Side-chain changes in a minibinder against an OB domain-containing protein

A phenylalanine on a strand of the target, an OB domain-containing protein, lay beneath the last helix of the starting design, among other aromatic rings and charged side chains. The binder was a helical protein of 69 residues. All structures here were computed, and every gain, loss or tie was likewise an estimate rather than a measurement.

Target sequence: MNEIETEIEKFDWLIDEETARLLLMEKNKLIERKKIKEAEGNVAIDAKIESKGKIYEKKAIAVIGDESGHCVLKLWDENKKILNYLNEGDCVRIANGIARTGIYGLEINVGKFGSISKIDKKIETKIKFEEGDGIFCLKGKIEKKFPTNLFIDENYEKFSRKIIVDGKEIYLFDERAKDVSKINEGSDVILLWIYKRNGKICATSFSKIIQKQHSESH

Starting binder sequence: MFSEKSKELVKRAKDADGDDEEKLKIGLEIYKEEKKSGNKKPLTLIKEISEALDIPEDDLFFEIVINKQ

Predicted structure:
């Protein structure tokens, strides 16, 4: 049961959906802002867009962060449209998001009765380079690039590639597989927003692989 | 077009909103069912299932092609 239906039940269904929606918006203005690490249930969060993922038919996905951590953001229905107008580094204010645990770990979901807007706020984030629950980042040296596998049906194609970074097998698809083709074995790389599934580390639409610049070597 | 059994599975997946693990399992079941007919190629099926269940194609592809079996 969504929060609007819950609010309508409080009033014994005496109010219409639009009125219940407005009451929830007022309630959300009073909700204390929380950090991502503390998120559970209904939340109000200010965060920075760290990576934009794919926009799907009913939702859009991104990675957000604040000083406490990072998580996946899912924008449903009308809310997904804002992602077209946001850039990485932009900060947002989320009202009445819903924290859930999914295959990427913690997710903040902004549905019909929540909101998201761009704000002029500086939010510092810190990236930890270690395996963890949910999404995480790693850095290391590419030890091996396995051949790219190409799957083709009629008008569809899919690229799949495995690489080894400091002894860890990483599975890359499509754009990430193409990106690593430009990076030689032996190169230092940063892997952003990857996740573990059934013991294997893989990337998805919001994940990135970045070659470190040689000017940073000693 | 999905079979009647697969259409029931799509409905079950929609009832499992918020449970990405269950959706991926259902996606694999749909793939197995639709492959019996032999009418559609694997990647086409994966794309259609991903759209029907509203789950990421990469994660479904990983589950069907890379992770198993």
């Amino acid at each position: 049961m969504n929060e609007i239906e819950t609010e309508i039940e409080k009033f014994d269904w005496l109010i219409d959906e639009e009125t219940a929606r407005l009451l929830l918006m007022e309630k959300n203005k009073l909700i204390e802002r929380k950090k991502i690490k503390e998120a559970e249930g209904n939340v109000a969060i200010d965060a920075k867009i760290e990576s934009k993922g794919k926009i799907y038919e009913k939702k859009a996905i991104a990675v957000i962060g604040d000083e406490s951590g990072h998580c996946v953001l899912k924008l449903w229905d009308e809310n997904k449209k804002i992602l077209n107008y946001l850039n990485e580094g932009d900060c947002v204010r989320i009202a009445n998001g819903i924290a859930r645990t999914g295959i990427y770990g913690l997710e903040i979901n902004v549905g019909k009765f929540g909101s998201i807007s761009k704000i002029d706020k500086k939010i510092e984030t810190k990236i930890k380079f270690e395996e963890g629950d949910g999404i995480f980042c790693l850095k290391g040296k590419i030890e091996k690039k396995f051949p790219t596998n190409l799957f083709i049906d009629e008008n569809y194609e899919k690229f799949s590639r495995k690489i080894i970074v400091d002894g860890k097998e990483i599975y890359l698809f499509d754009e990430r597989a193409k990106d690593v083709s430009k990076i030689n074995e032996g190169s230092d790389v940063i892997l952003l927003w990857i996740y573990k599934r059934n013991g294997k580390i893989c990337a998805t639409s919001f994940s990135k692989i970045i070659q470190k610049q040689h000017s940073e070597s000693h | 077009m999905f079979s009647e059994k697969s259409k029931e599975l799509v409905k079950r997946a929609k009832d499992a909103d918020g449970d990405d693990e269950e959706k991926l399992k259902i996606g694999l079941e749909i793939y197995k069912e639709e492959k019996k007919s032999g009418n559609k190629k694997p990647l086409t099926l994966i794309k259609e299932i991903s759209e029907a269940l509203d789950i990421p194609e990469d994660d479904l592809f990983f589950e069907i092609v890379i992770n198993k079996q």

That phenylalanine was Phe173. Binder helix 4 covered it and the nearby Phe151 and Tyr171, helix 3 lay against the target's Asp153 to Lys158, and helix 2 reached Lys74, Ile103 and Arg197. Each step was compared with the reference, the best design up to that point, and all changes were made in the binder.

The first step combined p.Leu43Phe and p.Lys47Leu in helix 3. Leu43 had packed against the target's Asp153, Tyr156, Glu157 and Lys158, with a backbone hydrogen bond to Asp153, while Lys47 had rested on Tyr156. The predicted verdict was neutral for binding, and the reference stayed. Phe43 lost Asp153 but kept the other neighbors, and Leu47 still met Tyr156. Both new side chains apparently covered this patch about as well as the old ones.

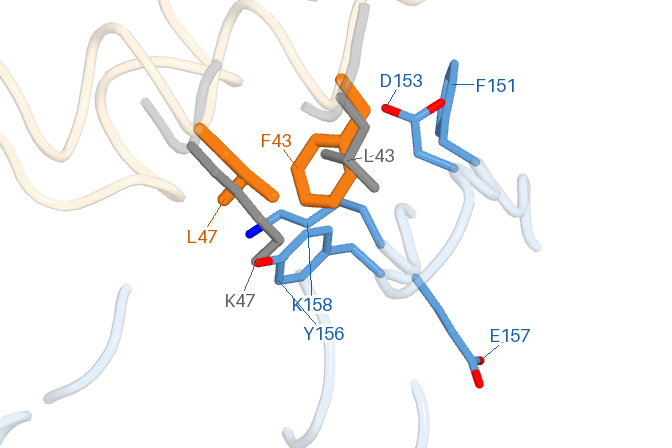
The changes p.Leu43Phe and p.Lys47Leu near target Asp153, Tyr156 and Lys158, with old side chains in gray, new ones in orange and target residues in blue. In every panel, a dashed line is a polar contact in that particular model; the description keeps to bonds found in a majority of the models.

The next step paired p.Asp20Leu in helix 2 with p.Phe61Leu in helix 4. Asp20 had formed a salt bridge with target Lys74 and touched Ile103, close to the like charge of Glu107. Phe61 had nestled among target Phe151, Lys158, Ser160 and Phe173. The variant's affinity was estimated to be far lower than that of the reference, and it was dropped. No reliable placement on the target emerged. Losing a charge pair and an aromatic ring together may have weakened two separate anchors.

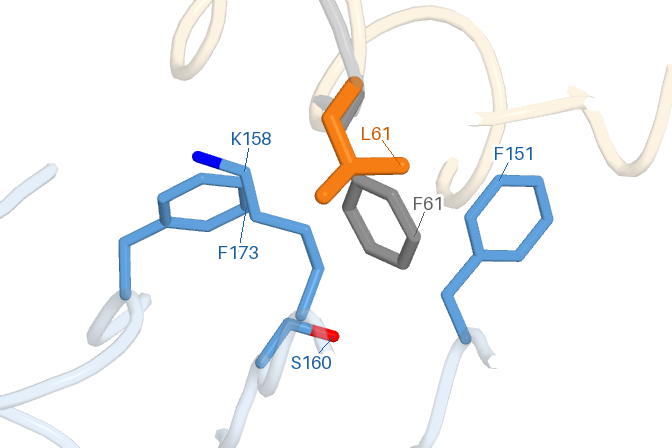
The change p.Phe61Leu beside target Phe151, Lys158, Ser160 and Phe173.

Then came p.Leu43Trp and p.Asp58Arg. Leu43 had occupied the target patch around Tyr156, and Asp58, in helix 4, had paired with target Lys158 and touched Phe173, near Asp174. The pair was flagged for a possible large affinity loss and set aside. Again the complex could not be modelled with confidence. Arginine would have put a positive charge against Lys158, and tryptophan may have been too bulky, but either could have been responsible.

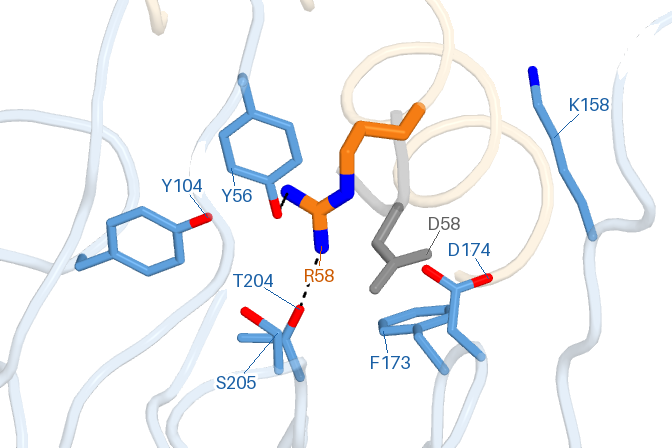
The change p.Asp58Arg near target Lys158, Phe173 and Asp174.

The changes p.Lys47Ile and p.Glu51Lys both fell in helix 3, where Lys47 had leaned on target Tyr156 and Glu51 had only grazed target Glu57. They were computed to stabilize binding, and the variant became the reference. Ile47 kept the tyrosine contact, while Lys51 brushed Glu57 and Tyr156. Elsewhere, binder Glu57, Asp58 and Glu63 gained polar contacts with target Lys54, Thr204 and Asn198, respectively. Reversing a charge near a target glutamate plausibly helped. Isoleucine may also have suited the ring, although leucine there had brought no evident gain.

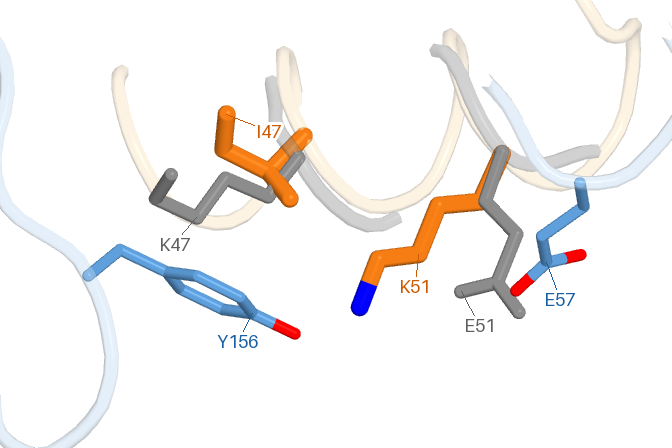
The changes p.Lys47Ile and p.Glu51Lys beside target Glu57 and Tyr156.

Two acidic residues were replaced by p.Glu21Tyr and p.Asp59Ala. Glu21, in helix 2, had touched target Ile103 and paired with Arg197. Asp59, in helix 4, had touched Ile103 and hydrogen-bonded to Tyr104 and Tyr195. Estimated affinity fell below that of the reference, which was kept. Tyr21 lay against Ile103 and Arg197 without a salt bridge, and Ala59 made only glancing contacts. The likely cost was the loss of carboxylates that had complemented an arginine and the tyrosine hydroxyls.

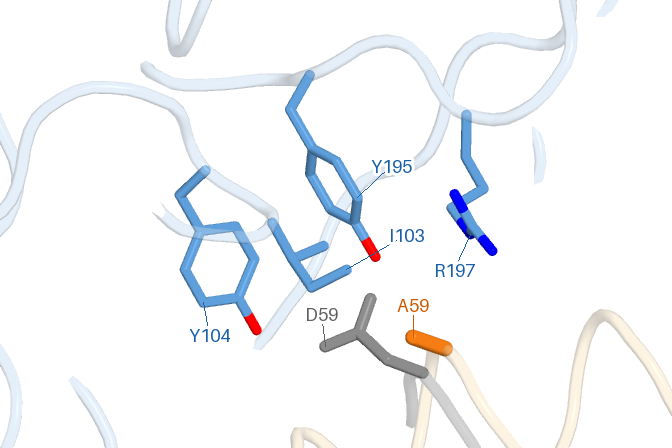
The change p.Asp59Ala near target Ile103, Tyr104 and Tyr195.

The following step brought p.Lys14Arg and p.Leu43Gln. Lys14, in helix 1, had lacked a stable partner, whereas Leu43 now lay against target Phe151, Tyr156, Glu157 and Lys158. The prediction flagged a large loss of affinity, so neither change was retained. Arg14 came near the like charge of target Lys58, Gln43 lost Glu157, and several helix 4 contacts disappeared. Repulsion may have contributed, as may the poorer fit of a flexible amide against aromatic rings.

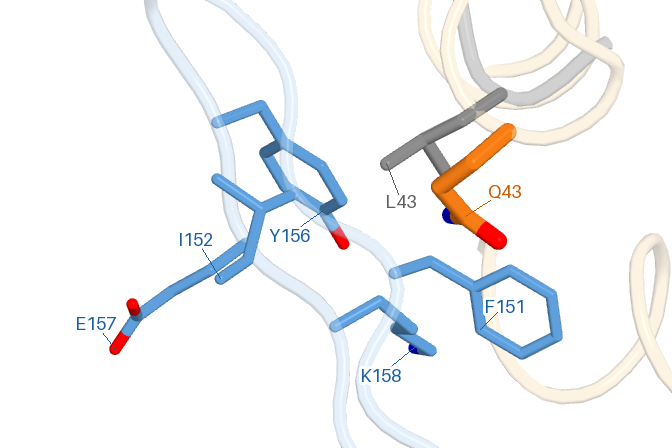
The change p.Leu43Gln among target Phe151, Tyr156, Glu157 and Lys158.

Two side chains were lengthened by p.Asp54Glu and p.Asn67Gln. Asp54, in the loop before helix 4, had touched target Lys58 and made a backbone hydrogen bond to Lys59. Asn67, at the end of that helix, had touched Asn198. The computed verdict was neutral, leaving the reference in place. Glu54 bonded to the backbone of target Glu57 and Lys58 but also approached the charge of Glu57, and Gln67 bonded to the backbone of Arg197. Contacts lost elsewhere may have offset these additions.

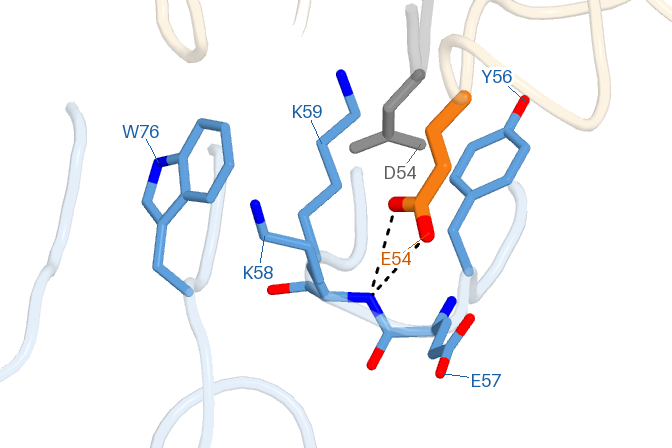
The change p.Asp54Glu beside target Tyr56, Glu57, Lys58 and Lys59.

Within helix 4, p.Phe61Tyr and p.Ile66Val altered the ring seated between target Phe151 and Phe173 and the branched side chain resting on Tyr171 and Phe173. This variant's affinity was estimated to be lower than the reference's, and it went no further. Both new residues kept the old packing partners, and Val66 added a backbone hydrogen bond to Lys200, though binder Val65 lost Phe151. The contacts explained little; an awkwardly placed hydroxyl or looser packing by valine were possibilities.

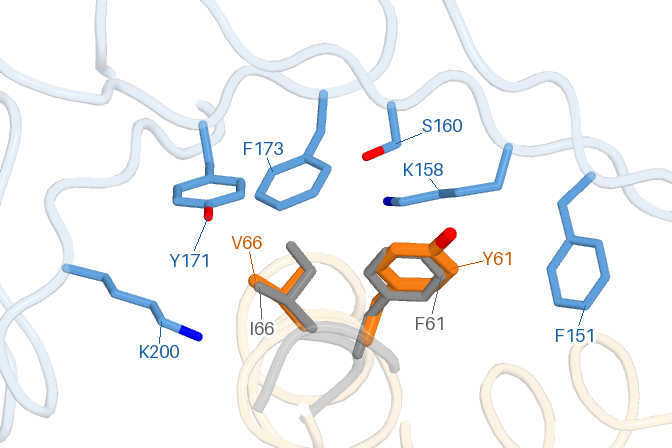
The changes p.Phe61Tyr and p.Ile66Val among target Phe151, Tyr171, Phe173 and Lys200.

The changes p.Lys41Gly and p.Pro56Ser lay in the loops preceding helices 3 and 4. Lys41 had touched target Asp153, and Pro56 had touched Tyr104. The pair was flagged for a possible affinity gain and became the reference. Gly41 and Ser56 made only faint contact, but binder Asp17 gained a salt bridge to target Lys58, and Asp54 gained contacts with target Tyr56 and the backbone of Glu57. More adaptable loops may have let neighboring residues settle better.

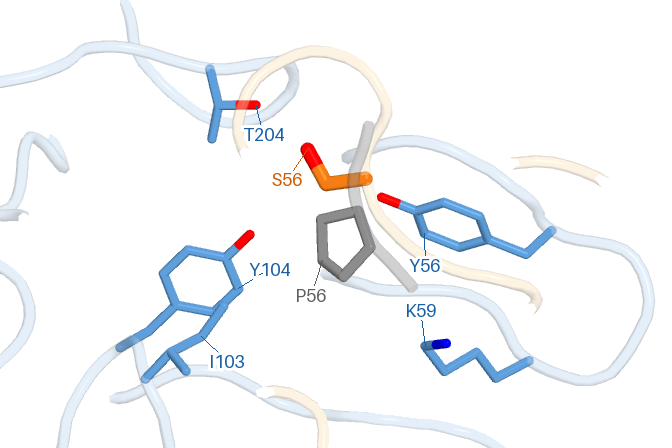
The change p.Pro56Ser near target Tyr56, Tyr104 and Thr204.

The next step combined p.Lys23Leu, p.Asn67Ile and p.Lys68Asn. Lys23, in helix 2, had sat near the like charge of target Lys59, Asn67 had touched Asn198, and Lys68, in the tail, had had no lasting contact. The combination was predicted to stabilize binding and was carried forward as the reference. Ile67 packed against both Arg197 and Asn198, while Leu23 and Asn68 had no regular partners. Binder Asp58 gained a salt bridge to target Arg176, although Asp17 and Asp54 lost theirs. Relief of repulsion and extra nonpolar packing were both plausible causes.

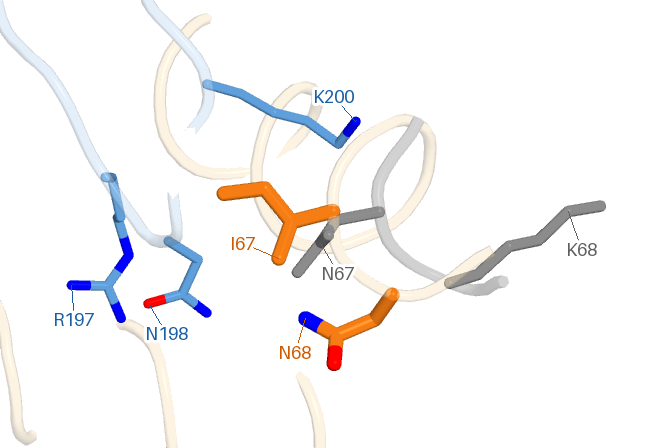
The changes p.Asn67Ile and p.Lys68Asn near target Arg197, Asn198 and Lys200.

Helix 4 then received p.Glu57Ala and p.Ile66Gln. Binder Glu57 had paired with target Lys158, close to Asp174, and Ile66 had packed against Tyr171 and Lys200. Affinity was estimated to be lower than for the reference, and the variant was discarded. Ala57 scarcely reached Lys158, Gln66 lost Tyr171, and the bridge from binder Asp58 to Arg176 also went. The helix had probably given up useful charge pairing, nonpolar cover, or both.

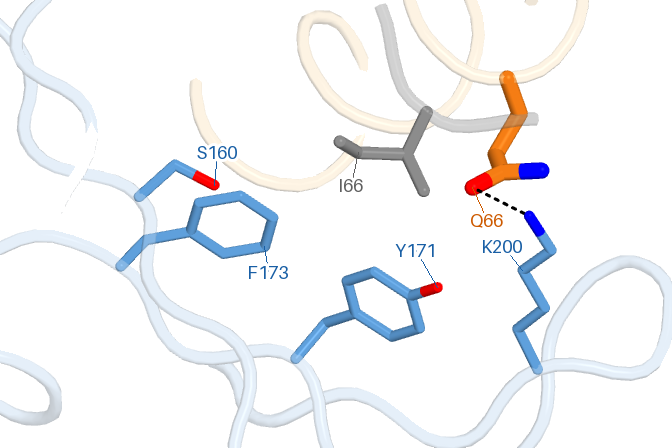
The change p.Ile66Gln near target Tyr171, Phe173 and Lys200.

The changes p.Glu63Arg and p.Ile67Ala both concerned target Arg197, with which Glu63 had formed a salt bridge and against which Ile67 had packed, along with Asn198. The flag was for a possible affinity loss, so the reference held. Arg63 placed a like charge beside Arg197, and Ala67 no longer reached that residue. Repulsion and reduced packing could each have accounted for the result.

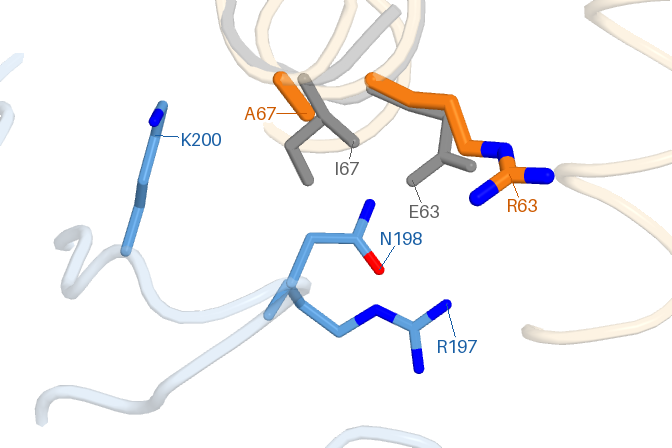
The changes p.Glu63Arg and p.Ile67Ala beside target Arg197, Asn198 and Lys200.

The step with p.Ser3Thr, near the amino terminus, and p.Ser50Ala, in helix 3, replaced serines that had made no persistent contact with the target. It was computed to be neutral for binding and was not adopted. Neither replacement engaged the target, which probably explained the tie, although binder Gly18 gained a backbone hydrogen bond to Lys74.

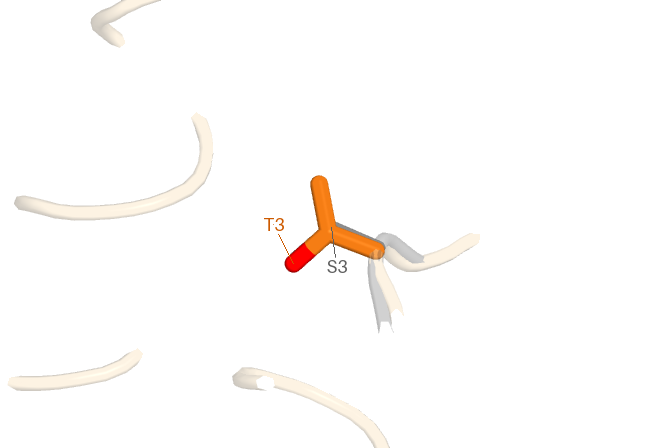
The change p.Ser3Thr, with no target residue close enough to be drawn.

Next, p.Asp54Gly was paired with p.Phe61Leu. Asp54 had hydrogen-bonded to the backbone of target Glu57 and Lys58, and Phe61 had packed against Phe151, Lys158 and Phe173. The estimated affinity was lower than that of the reference, which remained. Gly54 kept only the backbone bond to Lys59, while Leu61 retained the ring's neighbors, perhaps filling the space less well. Leucine here could thus support a modelled complex, suggesting that p.Asp20Leu had contributed to the earlier, larger loss, though the backgrounds differed.

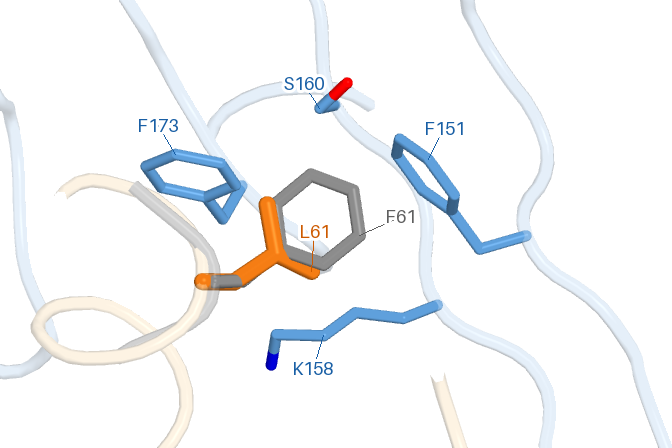
The change p.Phe61Leu among target Phe151, Lys158 and Phe173.

The changes p.Glu21Asp and p.Leu43His revisited Glu21, which had met target Ile103 and Arg197, and Leu43, which had spanned Phe151, Asp153 and Tyr156 to Lys158. They were flagged as probably having little effect on affinity, and the reference was unchanged. Asp21 lost Ile103 but preserved the salt bridge. His43 lost Phe151 but kept Tyr156 to Lys158 and the backbone bond to Asp153. Charge seemed more important than length at position 21, and a modest ring, even a polar one, seemed acceptable at 43.

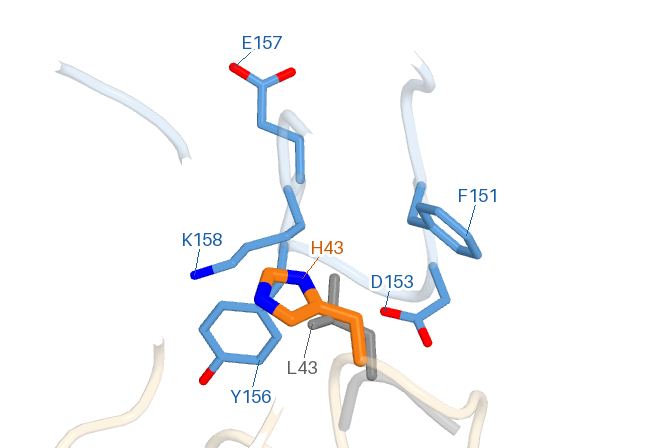
The change p.Leu43His near target Asp153, Tyr156, Glu157 and Lys158.

The best design overall carried p.Lys23Leu, p.Lys41Gly, p.Lys47Ile, p.Glu51Lys, p.Pro56Ser, p.Asn67Ile and p.Lys68Asn. It was predicted to bind far better than the start, with a confidently modelled interface.

Final binder sequence: MFSEKSKELVKRAKDADGDDEELLKIGLEIYKEEKKSGNKGPLTLIIEISKALDISEDDLFFEIVIINQ

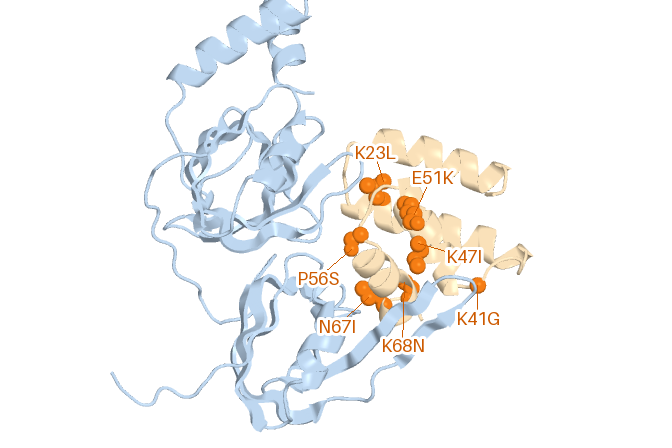
The whole final complex, with the target in pale blue, the binder in pale orange and side chains that differ from the start as orange spheres.

Since changes always came in groups, preferences at single positions remained inferences. The predictions favored a nonpolar face on binder helix 4, with Phe61, Phe62, Val65 and Ile66 over target Phe151, Tyr171 and Phe173, and Ile67 against Arg197; Phe62 and Val65 were never varied. Around that face they favored binder carboxylates: Asp20 for target Lys74, Glu57 and Asp58 for Lys158, Asp58 also for Arg176, Asp59 for Tyr104 and Tyr195, and positions 21 and 63 for Arg197. Binder Asp54 supplied hydrogen bonds to the target backbone. Against target Tyr156, leucine, phenylalanine or histidine served at binder position 43, with isoleucine at 47, and small residues suited loop positions 41 and 56.

The predictions disfavored variants that removed those carboxylates, put positive charges near the target's lysines and arginines, replaced Phe61, shrank the isoleucines at 66 and 67, or introduced glutamine at 43 or 66 or tryptophan at 43.